Mutations in a minibinder against an SGNH hydrolase-type esterase

The target was the SGNH hydrolase-type esterase domain-containing protein of Phrynocephalus forsythii.

Target sequence: MLWDGFSEFLSQSSPYVPPDILVIHLGGNDLAQMPGKELILKVTADLSAFNSHFPQTRLVWFTLVPHIVWRSAHDPRQMDKARKGVNKEVARAFRNSLCSVTQQPEIRFSHPELNRQDGVHLSDLGLEIFLRDLQGSLEAELLSCVAGKEHTEQLLSGGG

Starting binder: MEAIFIHTPKKGEKKDKYYIYVILIDDDGEIVKELILEFDPNGKLTSEKREDYNPSYDDSSEVKAFATLAKRLMKLYIKAKKKQ

Every structure and binding effect described here was predicted by computation, not measured.

Round 1. p.Pro9Ile/p.Leu76Phe ranked better and became the parent sequence. Unlike proline, Ile9 had a backbone NH to offer, and it added a backbone hydrogen bond to target Asp20. In the binder's helix, Leu76 had met target Glu139, whereas the larger Phe76 also reached Leu142 and Leu143. Either gain could have contributed.

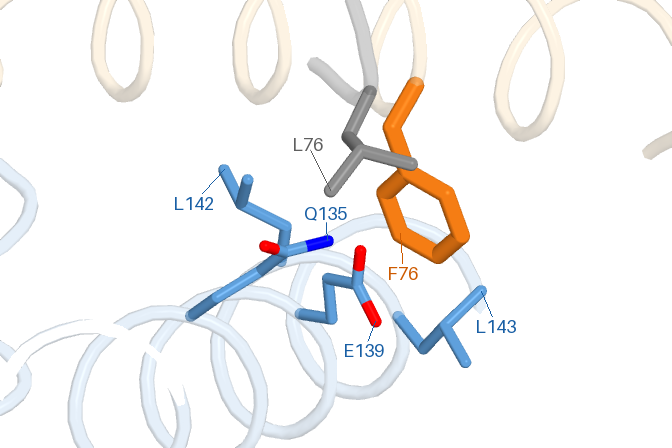
p.Leu76Phe near target Glu139, Leu142 and Leu143, with the old side chain gray, the new one orange and target residues blue. Only one of the repeated predictions is pictured each time, with dashes for its possible hydrogen bonds; some don't hold up in repeat predictions, and the text doesn't count them.

Round 2. p.Phe5Ile/p.Lys10Val/p.Tyr21Asn ranked about level with the parent sequence, which was retained. In the binder's first strand, Ile5 kept the backbone pairing with target Val23 and exchanged Leu138 for Leu134. Asn21 lost the tyrosine's contact with target Tyr16, and Val10 gave up a marginal one with Pro15. Neither contact appeared essential.

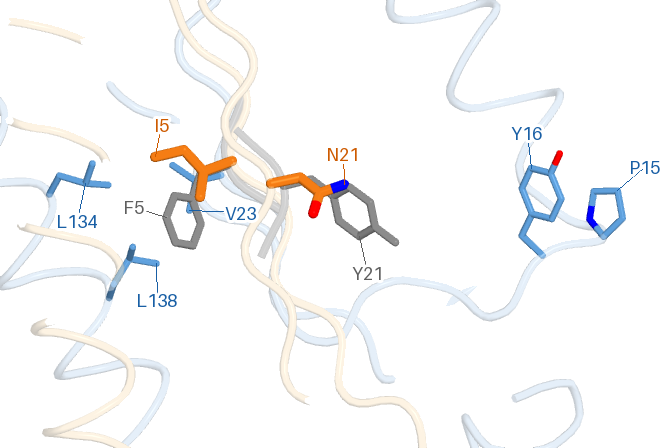
p.Phe5Ile/p.Tyr21Asn with target Tyr16, Val23, Leu134 and Leu138.

Round 3. p.Phe5Ile/p.Tyr21Asn/p.Asp27Glu was computed to be neutral and was not kept. Ile5 lay against target Val23 and Leu134, and this time Asn21 remained on Tyr16. In a binder loop, the longer Glu27 traded the salt bridge with target Arg71 for a hydrogen bond to His121, possibly an even exchange.

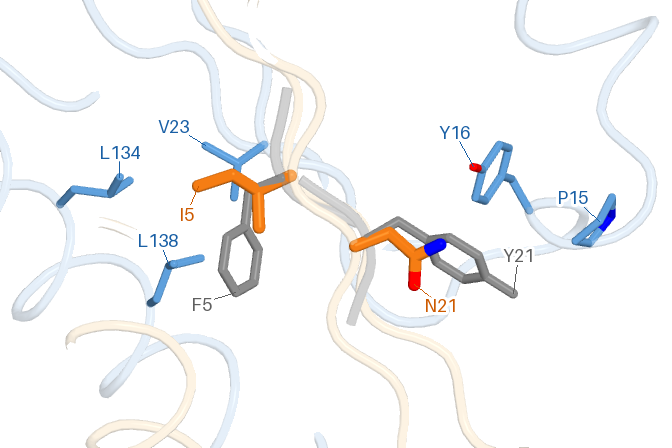
p.Phe5Ile/p.Tyr21Asn beside target Tyr16, Val23 and Leu134.

Round 4. p.Asp26Asn/p.Leu69Met left the ranking essentially unchanged, so the parent sequence stood. Residue 26 bonded to target Asn29 through its backbone, which asparagine preserved. Flexible, nonpolar Met69 occupied the leucine's place against target Leu134 and Gln135.

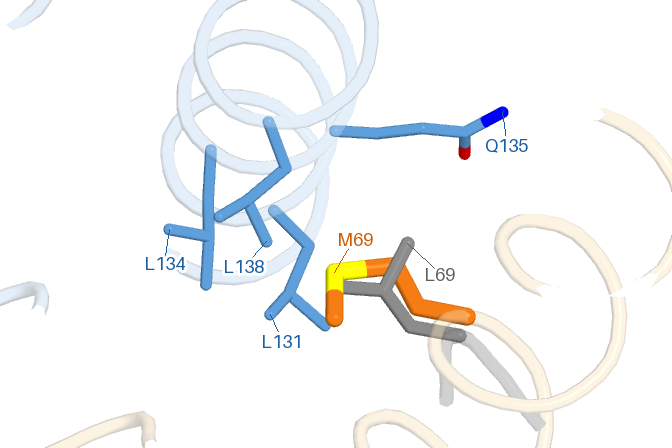
p.Leu69Met with target Leu131, Leu134, Gln135 and Leu138.

Round 5. The calculation was indifferent to p.Asp26Phe/p.Glu62Val, and neither mutation was retained. Phe26 lost the bond to target Asn29 and only grazed His121. Val62 kept the contact with target Leu127 but could not form the salt bridge to Arg116. These polar links seemed dispensable, although a new hydrogen bond from binder Asp28 to target Asn29 may have compensated.

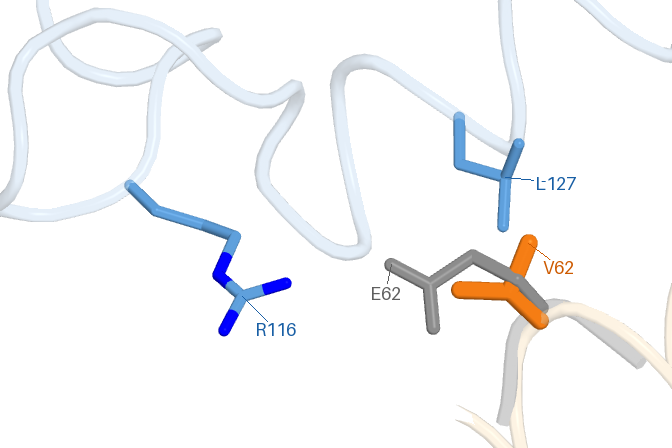
p.Glu62Val with target Arg116 and Leu127.

Round 6. p.Phe5Glu/p.Leu69Tyr was strongly disfavored by the calculation and was discarded. Glu5 left target Val23 and Leu138 for Pro19 and Leu22, while Tyr69 moved from Leu134 and Gln135 to Glu128 and Leu131. The binder's first strand slipped by one residue, pairing Ile4 with target Val23, and binder Glu2 lost contacts with target Leu26 and Gly27. A charge among nonpolar residues or a bulky ring in the helix might have forced the shift, but their effects were not separated.

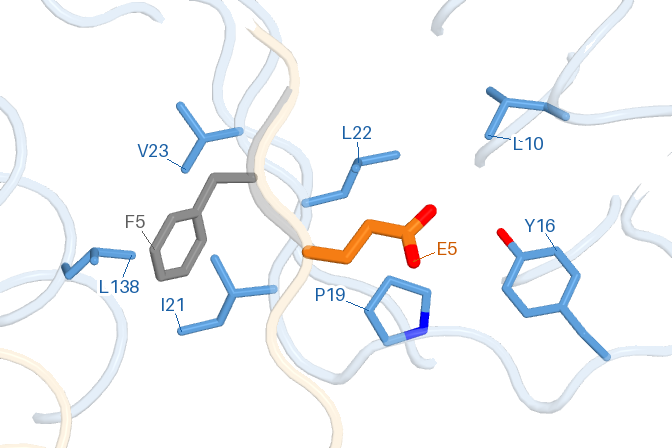
p.Phe5Glu with target Pro19, Leu22, Val23 and Leu138.

Round 7. p.Thr8Lys/p.Ile23Val was predicted neither to strengthen nor to weaken binding, and was dropped. Thr8 had only skirted the target's Pro15–Asp20 loop; Lys8 lay along Tyr16 and Pro19 and hydrogen-bonded to the Pro18 backbone. The smaller Val23 of the binder still reached target Phe9. The added loop contacts brought no net advantage.

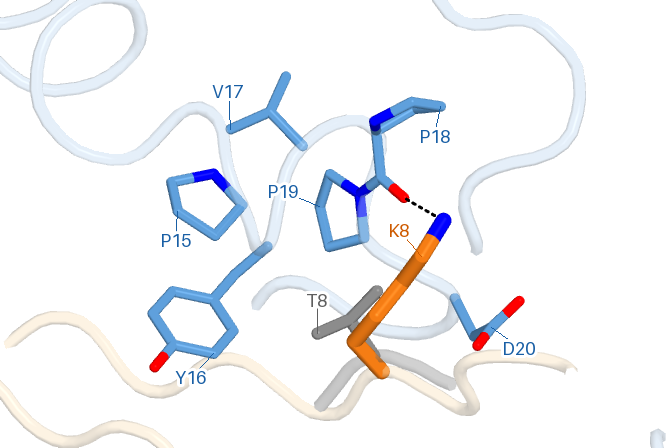
p.Thr8Lys with target Tyr16, Pro18, Pro19 and Asp20.

Round 8. p.Asp26Thr/p.Tyr57His ranked much like the parent sequence and did not replace it. Thr26 preserved the backbone bond to target Asn29. The shorter His57 lost the tyrosine's hydrogen bond to target His121, suggesting that this bond contributed little.

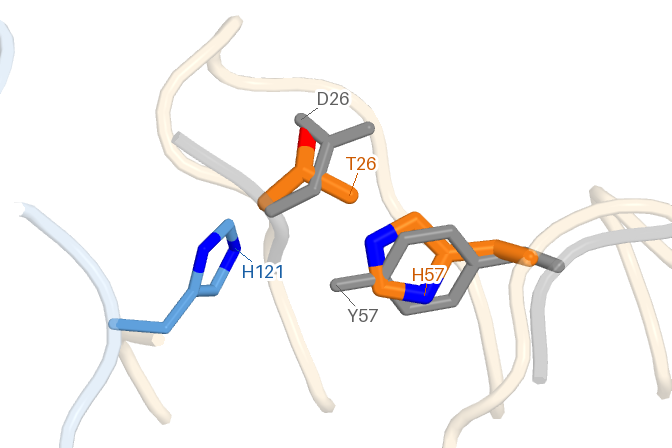
p.Asp26Thr/p.Tyr57His near target His121.

Round 9. For p.Phe5Ile/p.Asp27Glu/p.Phe76Tyr, the calculation showed no clear preference, and the parent sequence remained. Ile5 stayed paired with target Val23 but left Leu138. Glu27 lost the salt bridge to target Arg71 and made only glancing contacts. Tyr76 held target Glu139 and Leu142 but not Leu143, so a more polar ring seemed acceptable there.

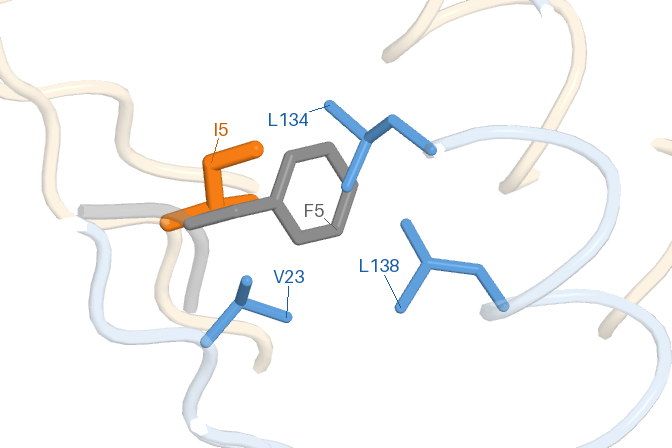
p.Phe5Ile with target Val23, Leu134 and Leu138.

Round 10. p.Phe5Asp/p.Gly29Phe/p.Leu73Gln was computed to make little difference and was set aside. Asp5 lost target Leu138 but kept the backbone pairing with Val23, so an acid here did not necessarily displace the strand. Phe29 replaced a backbone bond to target Met1 with packing against Met1 and Leu2, possibly offsetting the loss. Gln73, like the leucine, lay against target Leu138 and Leu142.

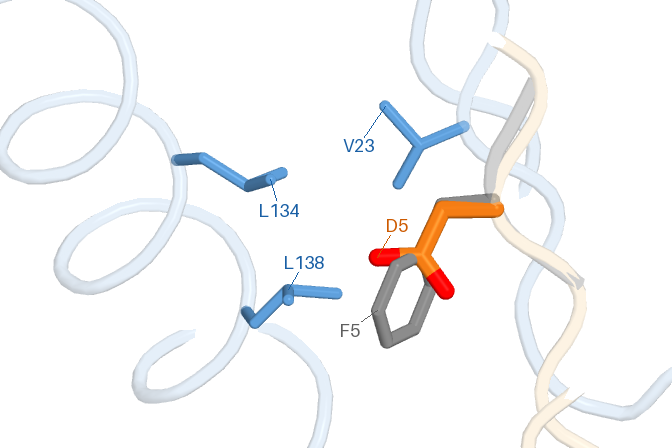
p.Phe5Asp beside target Val23, Leu134 and Leu138.

Round 11. p.Glu2Arg/p.Ala80Val was predicted to weaken binding and was rejected. Glu2 had rested against target His25 and Leu26 and hydrogen-bonded to Asn29 and the backbone of Gly27 and Gly28. Arg2 made none of these bonds, plausibly because it could not accept hydrogen bonds as a carboxylate does. Val80 improved on the alanine's faint contact with target Leu143 and Val146, leaving position 2 the likelier, though unisolated, cause.

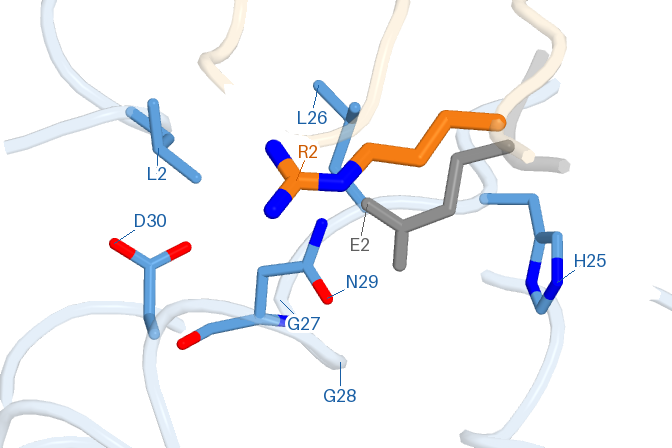
p.Glu2Arg with target His25, Leu26, Gly27, Gly28 and Asn29.

Round 12. p.Met1Ser/p.Ala65Ile/p.Arg72Asn ranked worse, and the parent sequence was kept. Ser1, like the methionine, was marginal to the interface. Ile65 made fuller contact with target Leu131 than alanine had, while the short Asn72 lost the arginine's hydrogen bond to Gln135. That loss or crowding by isoleucine could have mattered, but the contacts did not settle the cause.

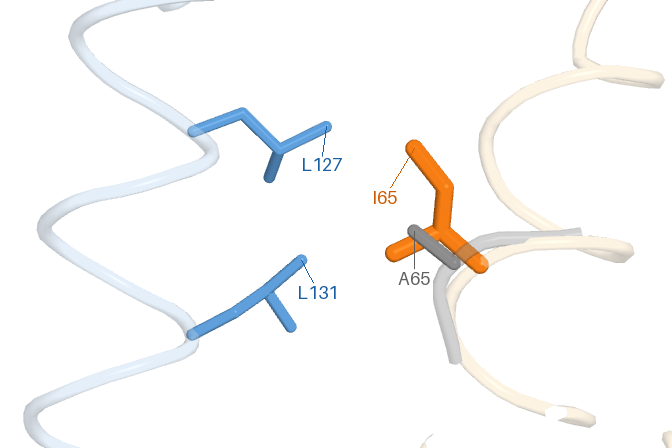
p.Ala65Ile with target Leu127 and Leu131.

Round 13. p.Asp27Glu/p.Glu34Lys was neither favored nor disfavored, and was not carried forward. Glu27 again exchanged target Arg71 for His121, and Lys34, in the binder's third strand, lost the hydrogen bond to target Tyr16. Both of the original interactions appeared expendable.

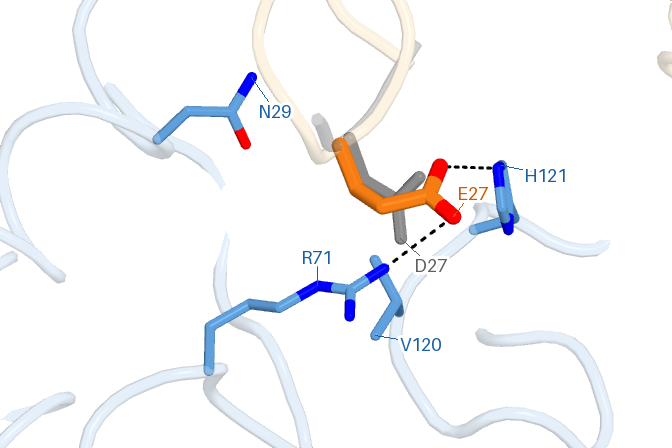
p.Asp27Glu with target Asn29, Arg71, Val120 and His121.

Round 14. p.Thr8Ile/p.Lys10Val/p.Ser60Thr was favored by the calculation and became the parent sequence. The binder's first strand shifted by one residue, opposite to its direction in round 6, so that Ile4 paired with target His25. Previously marginal, residue 8 now paired with the backbone of target Asp20 and Ile21 and set its side chain against Ile21 and Leu138. Val10 met target Asp20 and formed a backbone hydrogen bond with it, while binder Glu2 lost its hold on target His25, Leu26 and Gly27. Residue 60 had no stable contact before or after. Because p.Lys10Val had appeared in the neutral round 2, a nonpolar, strand-favoring Ile8 was a plausible driver, although it was never tested alone.

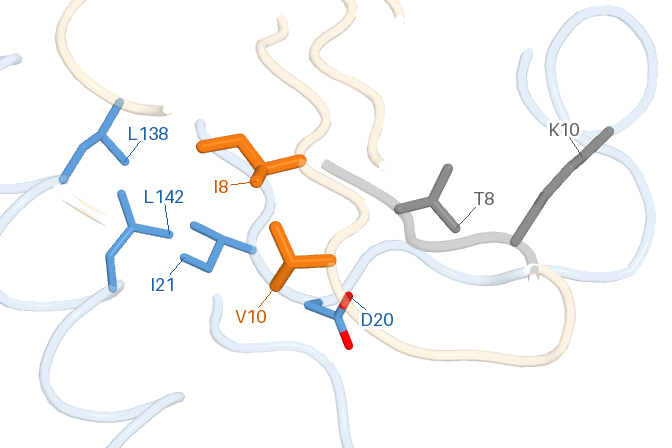
p.Thr8Ile/p.Lys10Val with target Asp20, Ile21, Leu138 and Leu142, the old binder overlaid on the new pose.

Round 15. p.His7Glu/p.Ala65Lys ranked about the same as the new parent sequence and was not adopted. Glu7 took over the histidine's contact with target Pro19. Lys65 reached further than alanine, lying along target Leu131 and forming a salt bridge with Asp124. Solvent exposure may have limited the value of that ion pair.

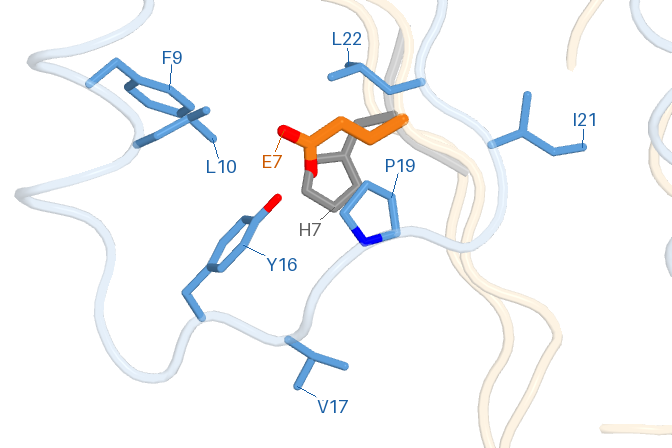
p.His7Glu with target Tyr16, Pro19, Ile21 and Leu22.

Round 16. p.Glu2Asp/p.Ile23Tyr/p.Ala80Leu had no appreciable predicted effect on binding and was dropped. Glu2 had by now only rested against target Asn29; Asp2 hydrogen-bonded to it and to the Met1 backbone. Tyr23 kept the contact with target Phe9. Leu80 reached target Leu143 and Val146, but binder Phe76 lost that leucine, so packing may simply have been redistributed.

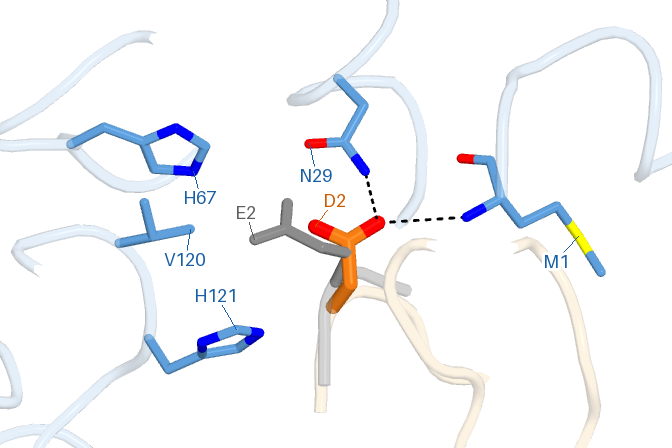
p.Glu2Asp with target Met1, Asn29 and His121.

Round 17. The calculation rated p.Phe5Ile/p.Ile25Phe on a par with the parent sequence, which was retained. In the shifted strand, Phe5 faced target Phe6 and Ile24, and Ile5 substituted a similarly nonpolar contact with Phe6 and Leu26. Phe25 reached target Leu2 from a position that had lacked a stable contact, without net benefit.

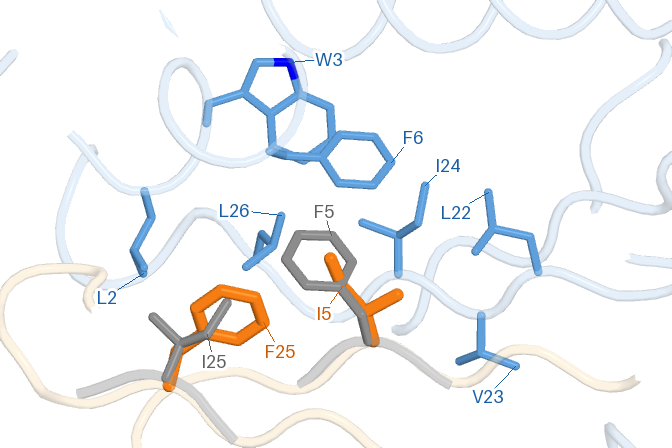
p.Phe5Ile/p.Ile25Phe with target Leu2, Phe6, Ile24 and Leu26.

Round 18. p.Asp28Glu/p.Ile31Val/p.Ala80Met was computed to be neutral and was not kept. Glu28 lost a faint contact with target Arg71, Val31 stayed against Phe9, and Met80 reached Leu143. Once again, a design with a larger residue 80 gained nothing overall.

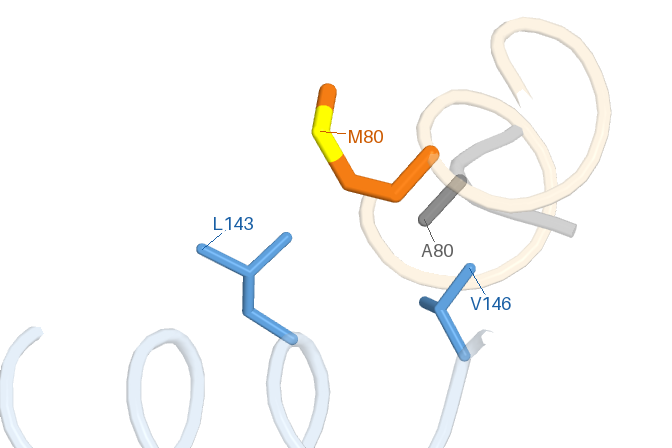
p.Ala80Met with target Leu143 and Val146.

The best design combined the mutations of rounds 1 and 14, p.Thr8Ile/p.Pro9Ile/p.Lys10Val/p.Ser60Thr/p.Leu76Phe. It ranked far better than the starting binder, and its interface was predicted with confidence.

Final binder: MEAIFIHIIVKGEKKDKYYIYVILIDDDGEIVKELILEFDPNGKLTSEKREDYNPSYDDTSEVKAFATLAKRLMKFYIKAKKKQ

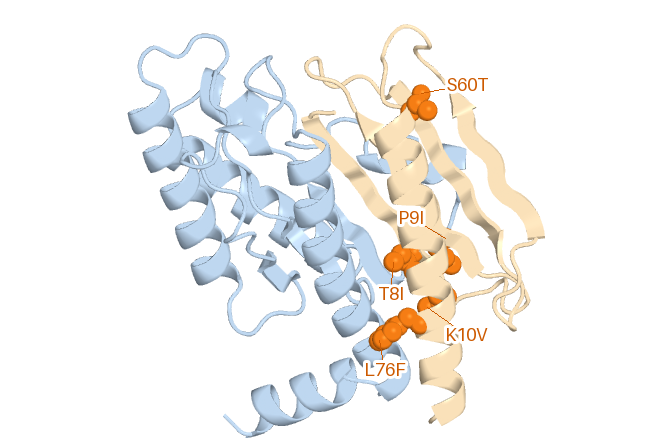
The final complex, with the target pale blue, the binder pale orange and side chains differing from the start as orange spheres.

For this target, the predictions favor a binder strand paired with the target's Asp20–His25 strand. Binder Ile4, Ile6 and Ile8 supplied the backbone bonds and placed branched, nonpolar side chains against target Phe130, Leu134 and Leu138, respectively, while Val10 and Lys11 added backbone bonds to target Asp20. They also favor a largely nonpolar helix face, with binder Phe66, Leu69, Leu73, Phe76 and Tyr77 covering the target helix from Leu131 to Val146. Nonpolar or aromatic residues at binder positions 23 and 31 suited target Phe9. Peripheral salt bridges and extra bulk at binder position 80 made little apparent difference.

The predictions argue against proline at binder position 9, replaced in a favorable round, and against the combinations p.Phe5Glu/p.Leu69Tyr, p.Glu2Arg/p.Ala80Val and p.Met1Ser/p.Ala65Ile/p.Arg72Asn, all tested before the strand reached its final register. Above all, they favor preserving the strand pairing and the nonpolar packing beside it.